# Mutating a minibinder against YhcF

The target was YhcF, a GntR-family DNA-binding transcriptional regulator from Actinomycetes.

Target sequence: MVKIDHQGETPPYEQVRVHYAHAISNRELPVGAKLPTVRALAKDLGLAVNTVARAYRELEEAGLVETRGRAGTVVSANGDSNRERVRAAAAQYAAMSAELGLSSQEAMEIVRAALRA

Starting binder: SRVERARRIREGLQAEIHDVGAELAEMKAAGASSPEDEARIERLYDRFDRLLGRYFAVSRWLAAQ

The predicted pose of the binder on its target:
């Protein structure tokens, strides 16, 4: 039975894409983990193969997955590296804040404001 | 250029993939279930997989340029 929301504003291909993007971001699917084949996932979700294929193409274009020939589609090391890049930036921000004499509270308030913008 | 040609090949592959997927959807909607229908459906899935693999291969080549 398909559990895709067909009544909402979000197209089914985007729902699939977001699901996998979140799973990769949350590390529920680690680097190198295999995604289902397009055929298998389309069958499981009751979707057309073109719908799932579009989601997979968009994930690959975003650098989150890659194909490895007969091994299929896997979570890319490049996608996982985005989280490490953000962590490195945060470490740099913390070092700069400390050097300039900002309190932890003020440094946190600055980040909150940037995130709300 | 070779990059422009590769992009056009990828666009063509995307169109072929869409056509094969649409035919699969049409056969399923029509209730195609005879042994002959199932054999054709299997051939269409095989072609779909091959086209998608070629699409990703061209994408990998383009990313390396």
């Amino acid at each position: 039975m398909v559990k895709i929301d067909h009544q909402g504003e979000t197209p089914p291909y985007e729902q699939v894409r977001v699901h996998y993007a979140h799973a990769i971001s949350n590390r529920e699917l680690p680097v190198g983990a295999k995604l289902p084949t397009v055929r298998a996932l389309a069958k499981d979700l009751g979707l057309a193969v073109n719908t799932v294929a579009r989601a997979y193409r968009e994930l690959e274009e975003a650098g989150l997955v890659e194909t490895r020939g007969r091994a299929g589609t896997v979570v890319s090391a490049n996608g996982d590296s985005n989280r490490e890049r953000v962590r490195a930036a945060a470490a740099q921000y913390a070092a700069m804040s400390a050097e300039l004499g900002l309190s932890s509270q003020e440094a946190m308030e600055i980040v909150r404001a940037a995130l709300r913008a | 250029s070779r990059v422009e040609r590769a992009r056009r090949i990828r666009e063509g592959l995307q169109a072929e993939i869409h056509d094969v997927g649409a035919e699969l959807a049409e056969m399923k909607a029509a209730g195609a279930s005879s042994p002959e229908d199932e054999a054709r459906i299997e051939r269409l899935y095989d072609r779909f997989d091959r086209l998608l693999g070629r699409y990703f291969a061209v994408s990998r080549w383009l990313a390396a340029q």

All the structures and binding outcomes here came from prediction, and none was measured.

## Step 1: phenylalanine in place of Tyr55, leucine in place of Phe56

These mutations in the binder's second helix came out behind in the prediction. One removed a hydroxyl and the other an aromatic ring. Neither the variant nor the starting design docked convincingly, so no contacts explained the difference. The start remained the reference, the best design so far.

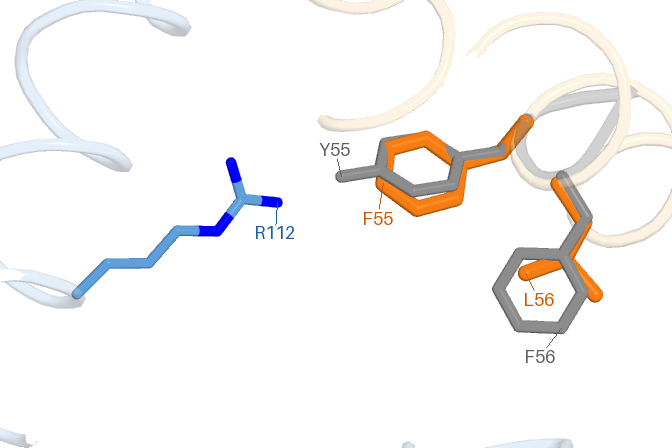
Phe55 and Leu56 near target Arg112, with the old binder laid onto the new pose, old side chains in gray, new ones in orange and target residues in blue. Here and below, any dashes link polar atoms that lie close in one sampled model; only those that persist from model to model count as bonds in the text.

## Step 2: aspartate in place of Tyr45, tryptophan in place of Tyr55

Predicted affinity fell when these two second-helix tyrosines were replaced. One ring gave way to a short acid and the other grew larger. With no reliable pose, the loss could not be assigned to either.

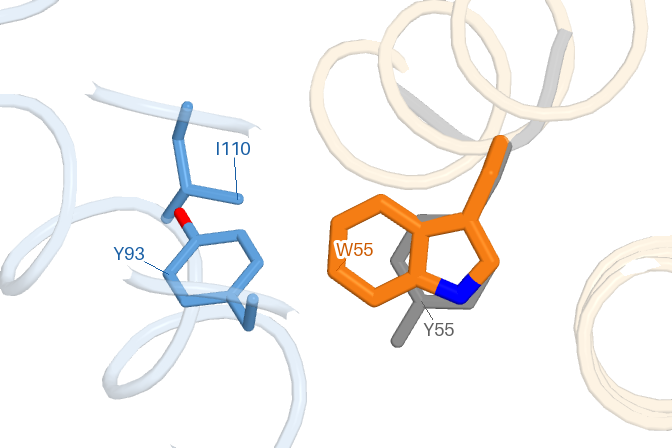
Tryptophan in place of Tyr55 near target Tyr93 and Ile110, with the old binder laid onto the new pose.

## Step 3: valine in place of Phe48, proline in place of Phe56

This pair was expected to hurt, and the docking stayed uncertain. It removed two large hydrophobic rings from the second helix. Proline also lacks the amide hydrogen a helix needs, so distortion may have contributed.

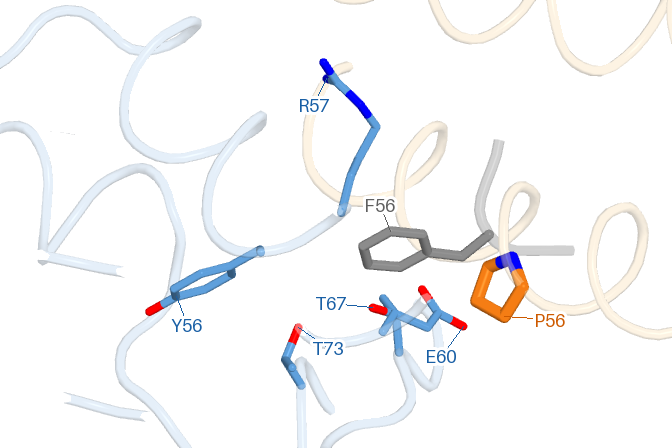
Proline in place of Phe56, with target Tyr56, Arg57, Glu60, Thr67 and Thr73.

## Step 4: glutamate in place of Tyr45, aspartate in place of Tyr55

With acids at both positions, the binder came out behind in the prediction. Charge had replaced aromatic surface on the second helix, but there was no trustworthy interface from which to read a cause.

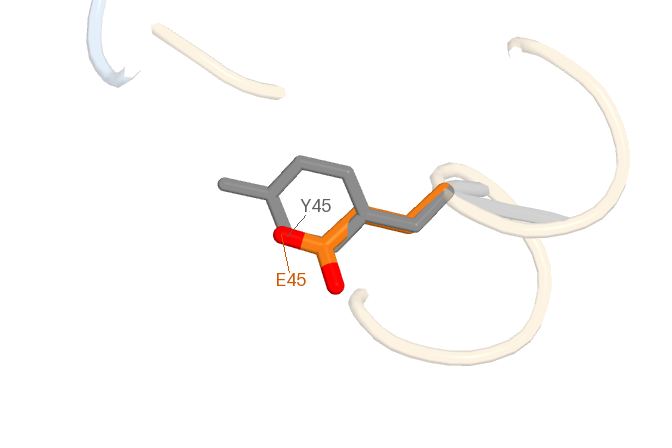
Glutamate in place of Tyr45, with the old binder laid onto the new pose and no target residue close enough to draw.

## Step 5: leucine in place of Glu42

This single mutation lowered predicted affinity. Leucine suits a helix, so the missing carboxylate seemed a likelier cause than damage to the second helix, although the unsettled pose could not confirm that.

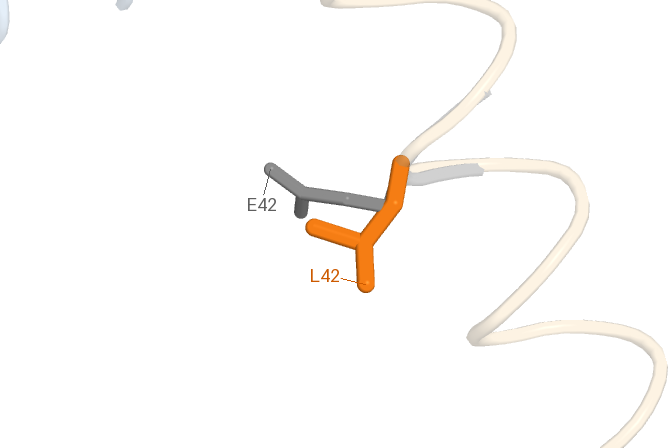
Leucine in place of Glu42, with the old binder laid onto the new pose and no target residue within drawing range.

## Step 6: glutamate in place of Ala22, arginine in place of Tyr45

Adding an acid to the first helix and a base to the second was expected to hurt. The placement on the target remained uncertain. Tyr45 had now fared poorly as aspartate, glutamate and arginine, though always alongside another mutation.

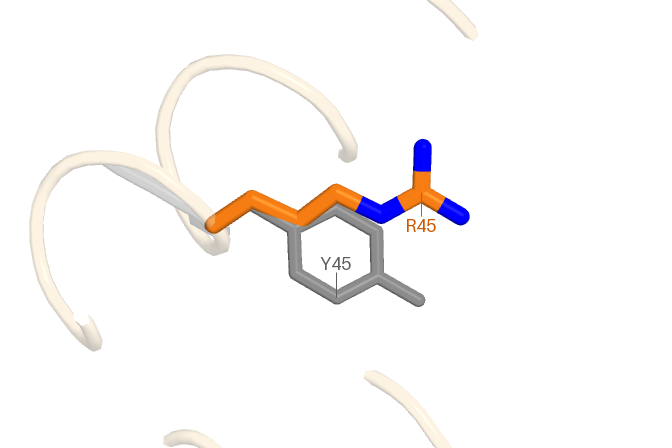
Arginine in place of Tyr45, with the old binder laid onto the new pose and no target residue near enough to show.

## Step 7: leucine in place of Phe48, valine in place of Leu52

Predicted affinity dropped with these smaller side chains, a turn apart on the second helix. Both stayed hydrophobic, which hinted that size or shape mattered, but no dependable contacts backed that up.

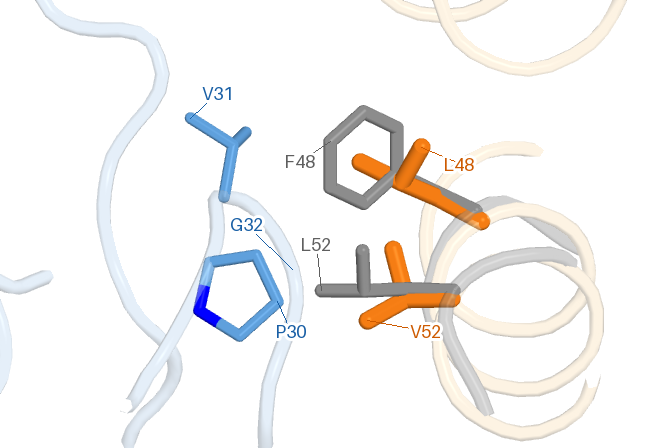
Leu48 and Val52 near target Pro30, Val31 and Gly32, with the old binder laid onto the new pose.

## Step 8: phenylalanine in place of Leu52

A larger residue at this second-helix position also came out behind in the prediction, again without a credible pose. Extra hydrophobic bulk was apparently not enough, and the ring may have fitted less well than leucine.

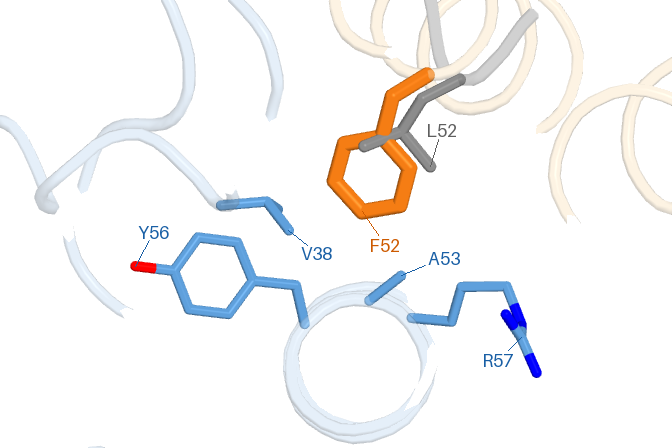
Phenylalanine in place of Leu52, with target Val38, Ala53, Tyr56 and Arg57.

## Step 9: lysine in place of Phe56

Lysine at this position was expected to hurt. No firm docking emerged to show why, but this mutation stood alone, and it suggested that the second helix was better served by the ring than by a flexible cation. The starting design was still the reference.

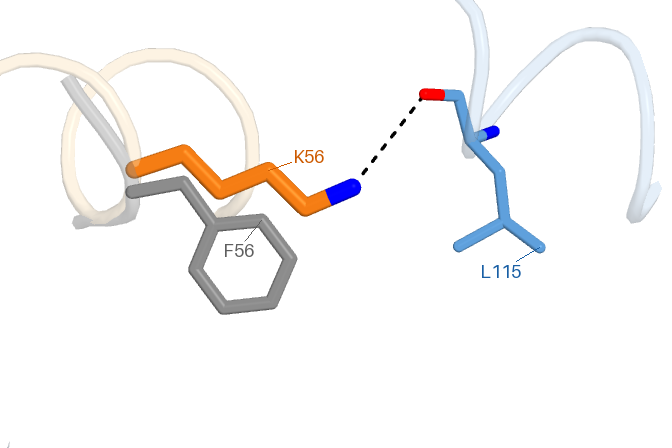
Lysine in place of Phe56 near target Leu115, with the old binder laid onto the new pose.

## Step 10: glutamate in place of Gln14, leucine in place of His18

These first-helix mutations left predicted affinity about level. The variant did, however, settle into a defined pose. Binder Glu14 lay against target Arg57 and formed a salt bridge with it, while Leu18 packed against target Asn50 and hydrogen-bonded to it through the binder's backbone. Those plausible contacts brought no clear advantage, and the pair was not kept.

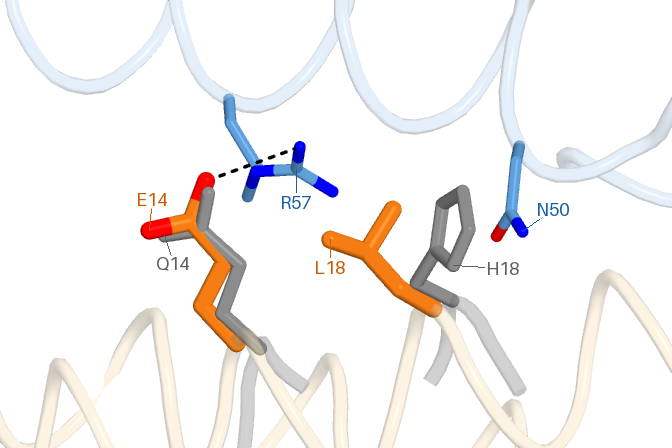
Glu14 and Leu18 in place of Gln14 and His18, with target Asn50 and Arg57.

## Step 11: leucine in place of Gln14, threonine in place of Ile17

Predicted affinity rose sharply with this first-helix pair, and the variant became the reference. Where the start had lacked a reliable pose, Leu14 now packed against target Arg57, and Thr17 just grazed target Asn50.

Arginine offers a hydrocarbon stem and a flat face as well as a charge, so a leucine can rest comfortably on it. That made Leu14 a plausible contributor, though this step could not separate it from Thr17.

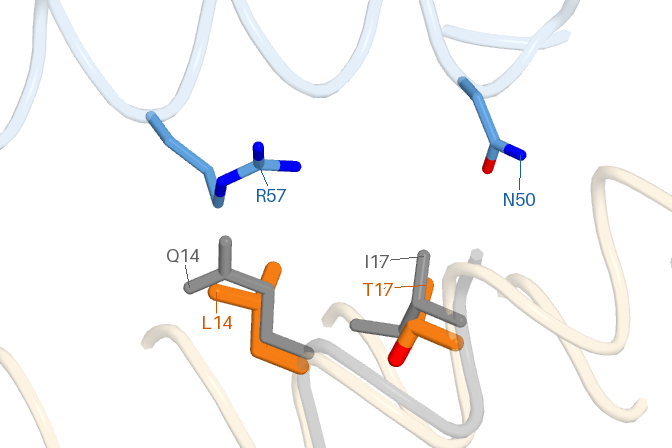
Leu14 and Thr17 in place of Gln14 and Ile17, with target Asn50 and Arg57.

## Step 12: histidine in place of Phe48, glutamate in place of Asp49

Against the new reference, these second-helix mutations came out far behind in the prediction. Binder Phe48 had been packed against target Val38, Val49 and Ala53, whereas binder Asp49 had no consistent partner. The variant lost its defined pose. Putting polar histidine on that nonpolar patch was the likelier cause, although the longer acid could not be excluded.

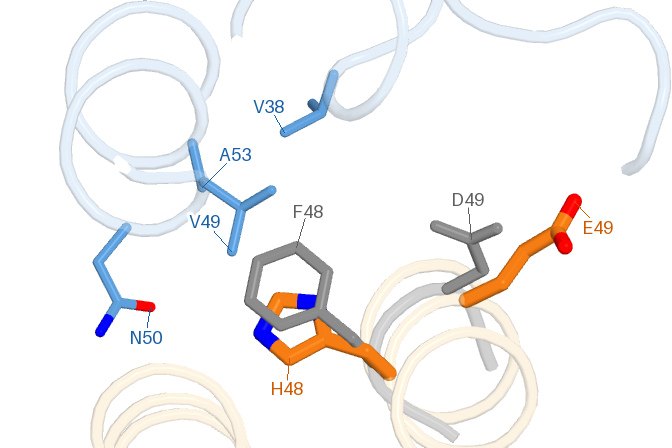
His48 and Glu49 near target Val38, Val49, Asn50 and Ala53, with the variant laid onto the earlier design's pose.

## Step 13: glutamine in place of Phe48, alanine in place of Arg60

This second-helix pair was expected to hurt badly, and the docking again became uncertain. Glutamine put a polar amide where Phe48 had covered the target's valines. Alanine could not make the hydrogen bond that binder Arg60 had donated to the backbone of Thr67, on a target strand. Either loss could have mattered.

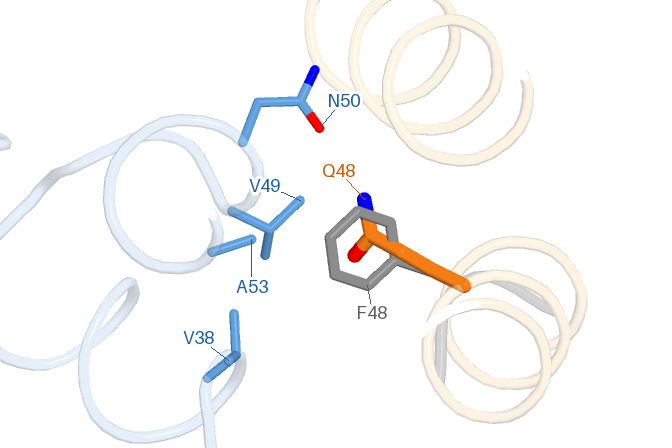
Glutamine in place of Phe48 near target Val38, Val49, Asn50 and Ala53, with the variant laid onto the earlier design's pose.

## Step 14: alanine in place of Leu14 and of Leu24

Trimming both first-helix leucines raised predicted affinity, and this variant became the reference. Leu14 had rested on target Arg57 and Leu24 had only brushed target Val49. Neither alanine held a steady contact.

The gains appeared on the second helix. Binder Tyr45 packed against target Val49 and made a hydrogen bond from its own backbone to target Arg39, while binder Asp46 formed a salt bridge with that arginine. Removing bulk may have let this part of the binder settle closer.

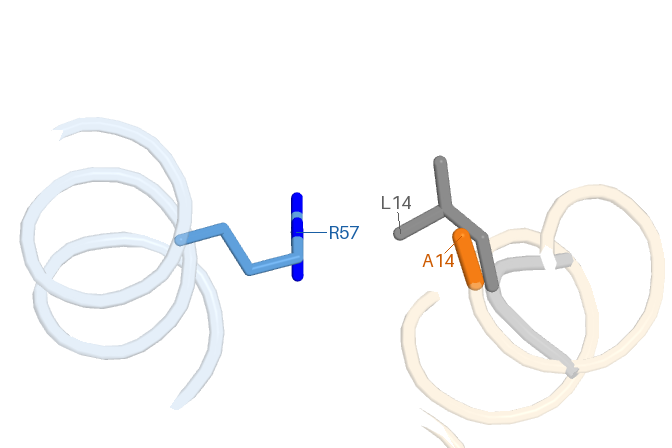
Alanine in place of Leu14, with target Arg57.

## Step 15: glycine in place of His18, phenylalanine in place of Lys28

Predicted affinity fell steeply with these first-helix mutations, and the pose was no longer dependable. His18 had packed against target Asn50 and hydrogen-bonded to it through the binder's backbone, while Lys28 had no regular contact. Leucine had made the same contacts as His18 in step 10, but glycine has no side chain to pack and tends to loosen helices. That pointed to position 18, without clearing Phe28.

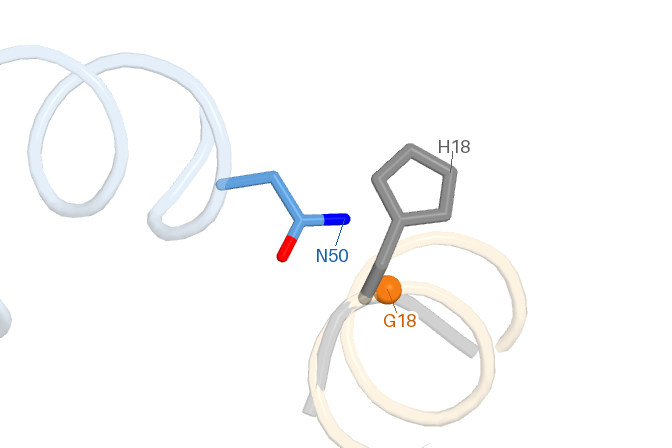
Glycine in place of His18 near target Asn50, with the variant laid onto the earlier design's pose.

## Step 16: leucine in place of Ala14

Restoring leucine to the first helix came out ahead in the prediction and gave a new reference. It recovered the packing against target Arg57 that alanine had lacked, and this time the mutation stood alone. The gain in step 14 therefore probably came from Ala24, in spite of the loss of Leu14.

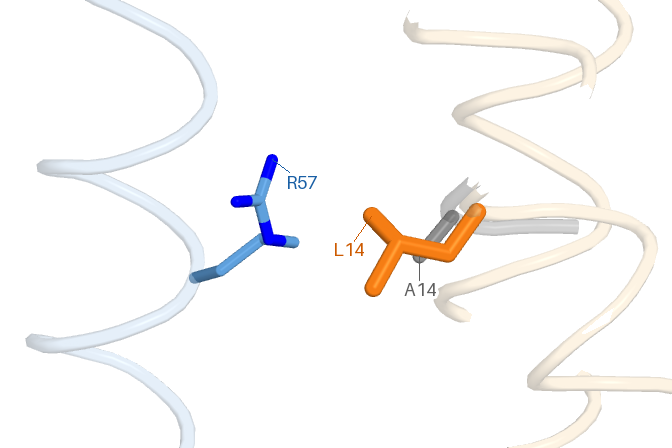
Leucine in place of Ala14, with target Arg57.

## The resulting design

The step 16 design was the best overall, far ahead of the start in predicted affinity and with a confidently modelled interface. It carried leucine in place of Gln14, threonine in place of Ile17 and alanine in place of Leu24.

Final binder: SRVERARRIREGLLAETHDVGAEAAEMKAAGASSPEDEARIERLYDRFDRLLGRYFAVSRWLAAQ

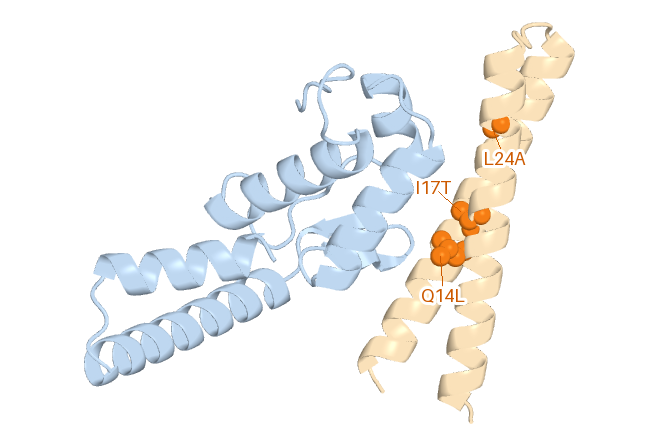
The whole final complex, with the target in pale blue, the binder in pale orange and side chains that differ from the start as orange spheres.

## What the predictions favor for this target

The predictions favored hydrophobic side chains along the binder's second helix. In the final model, Phe48 covered target Val38 and Val49, and Leu52 met target Val38 and Ala53. Binder Phe56 lay against target Tyr56, Arg57, Glu60 and Thr67, with binder Tyr55 also on Arg57.

The target's two interface arginines took different partners. Arg39 formed salt bridges with binder Glu42, Asp46 and Asp49, and was also held by Tyr45, which packed on target Val49 as well. Arg57 took nonpolar packing, with leucine preferred to alanine at binder position 14. Binder His18 against target Asn50, and binder Arg60 bonded to the backbone of target Thr67, completed the interface. A small residue appeared best at binder position 24, while Thr17 was never tested alone.

Among single mutations, the predictions argued against leucine at binder position 42, phenylalanine at 52 and lysine at 56, though all were tried before the pose was defined. Paired mutations gave less direct warnings against polar or smaller residues at 48, charges at 45, losing Arg60, and putting glycine at 18 or proline at 56.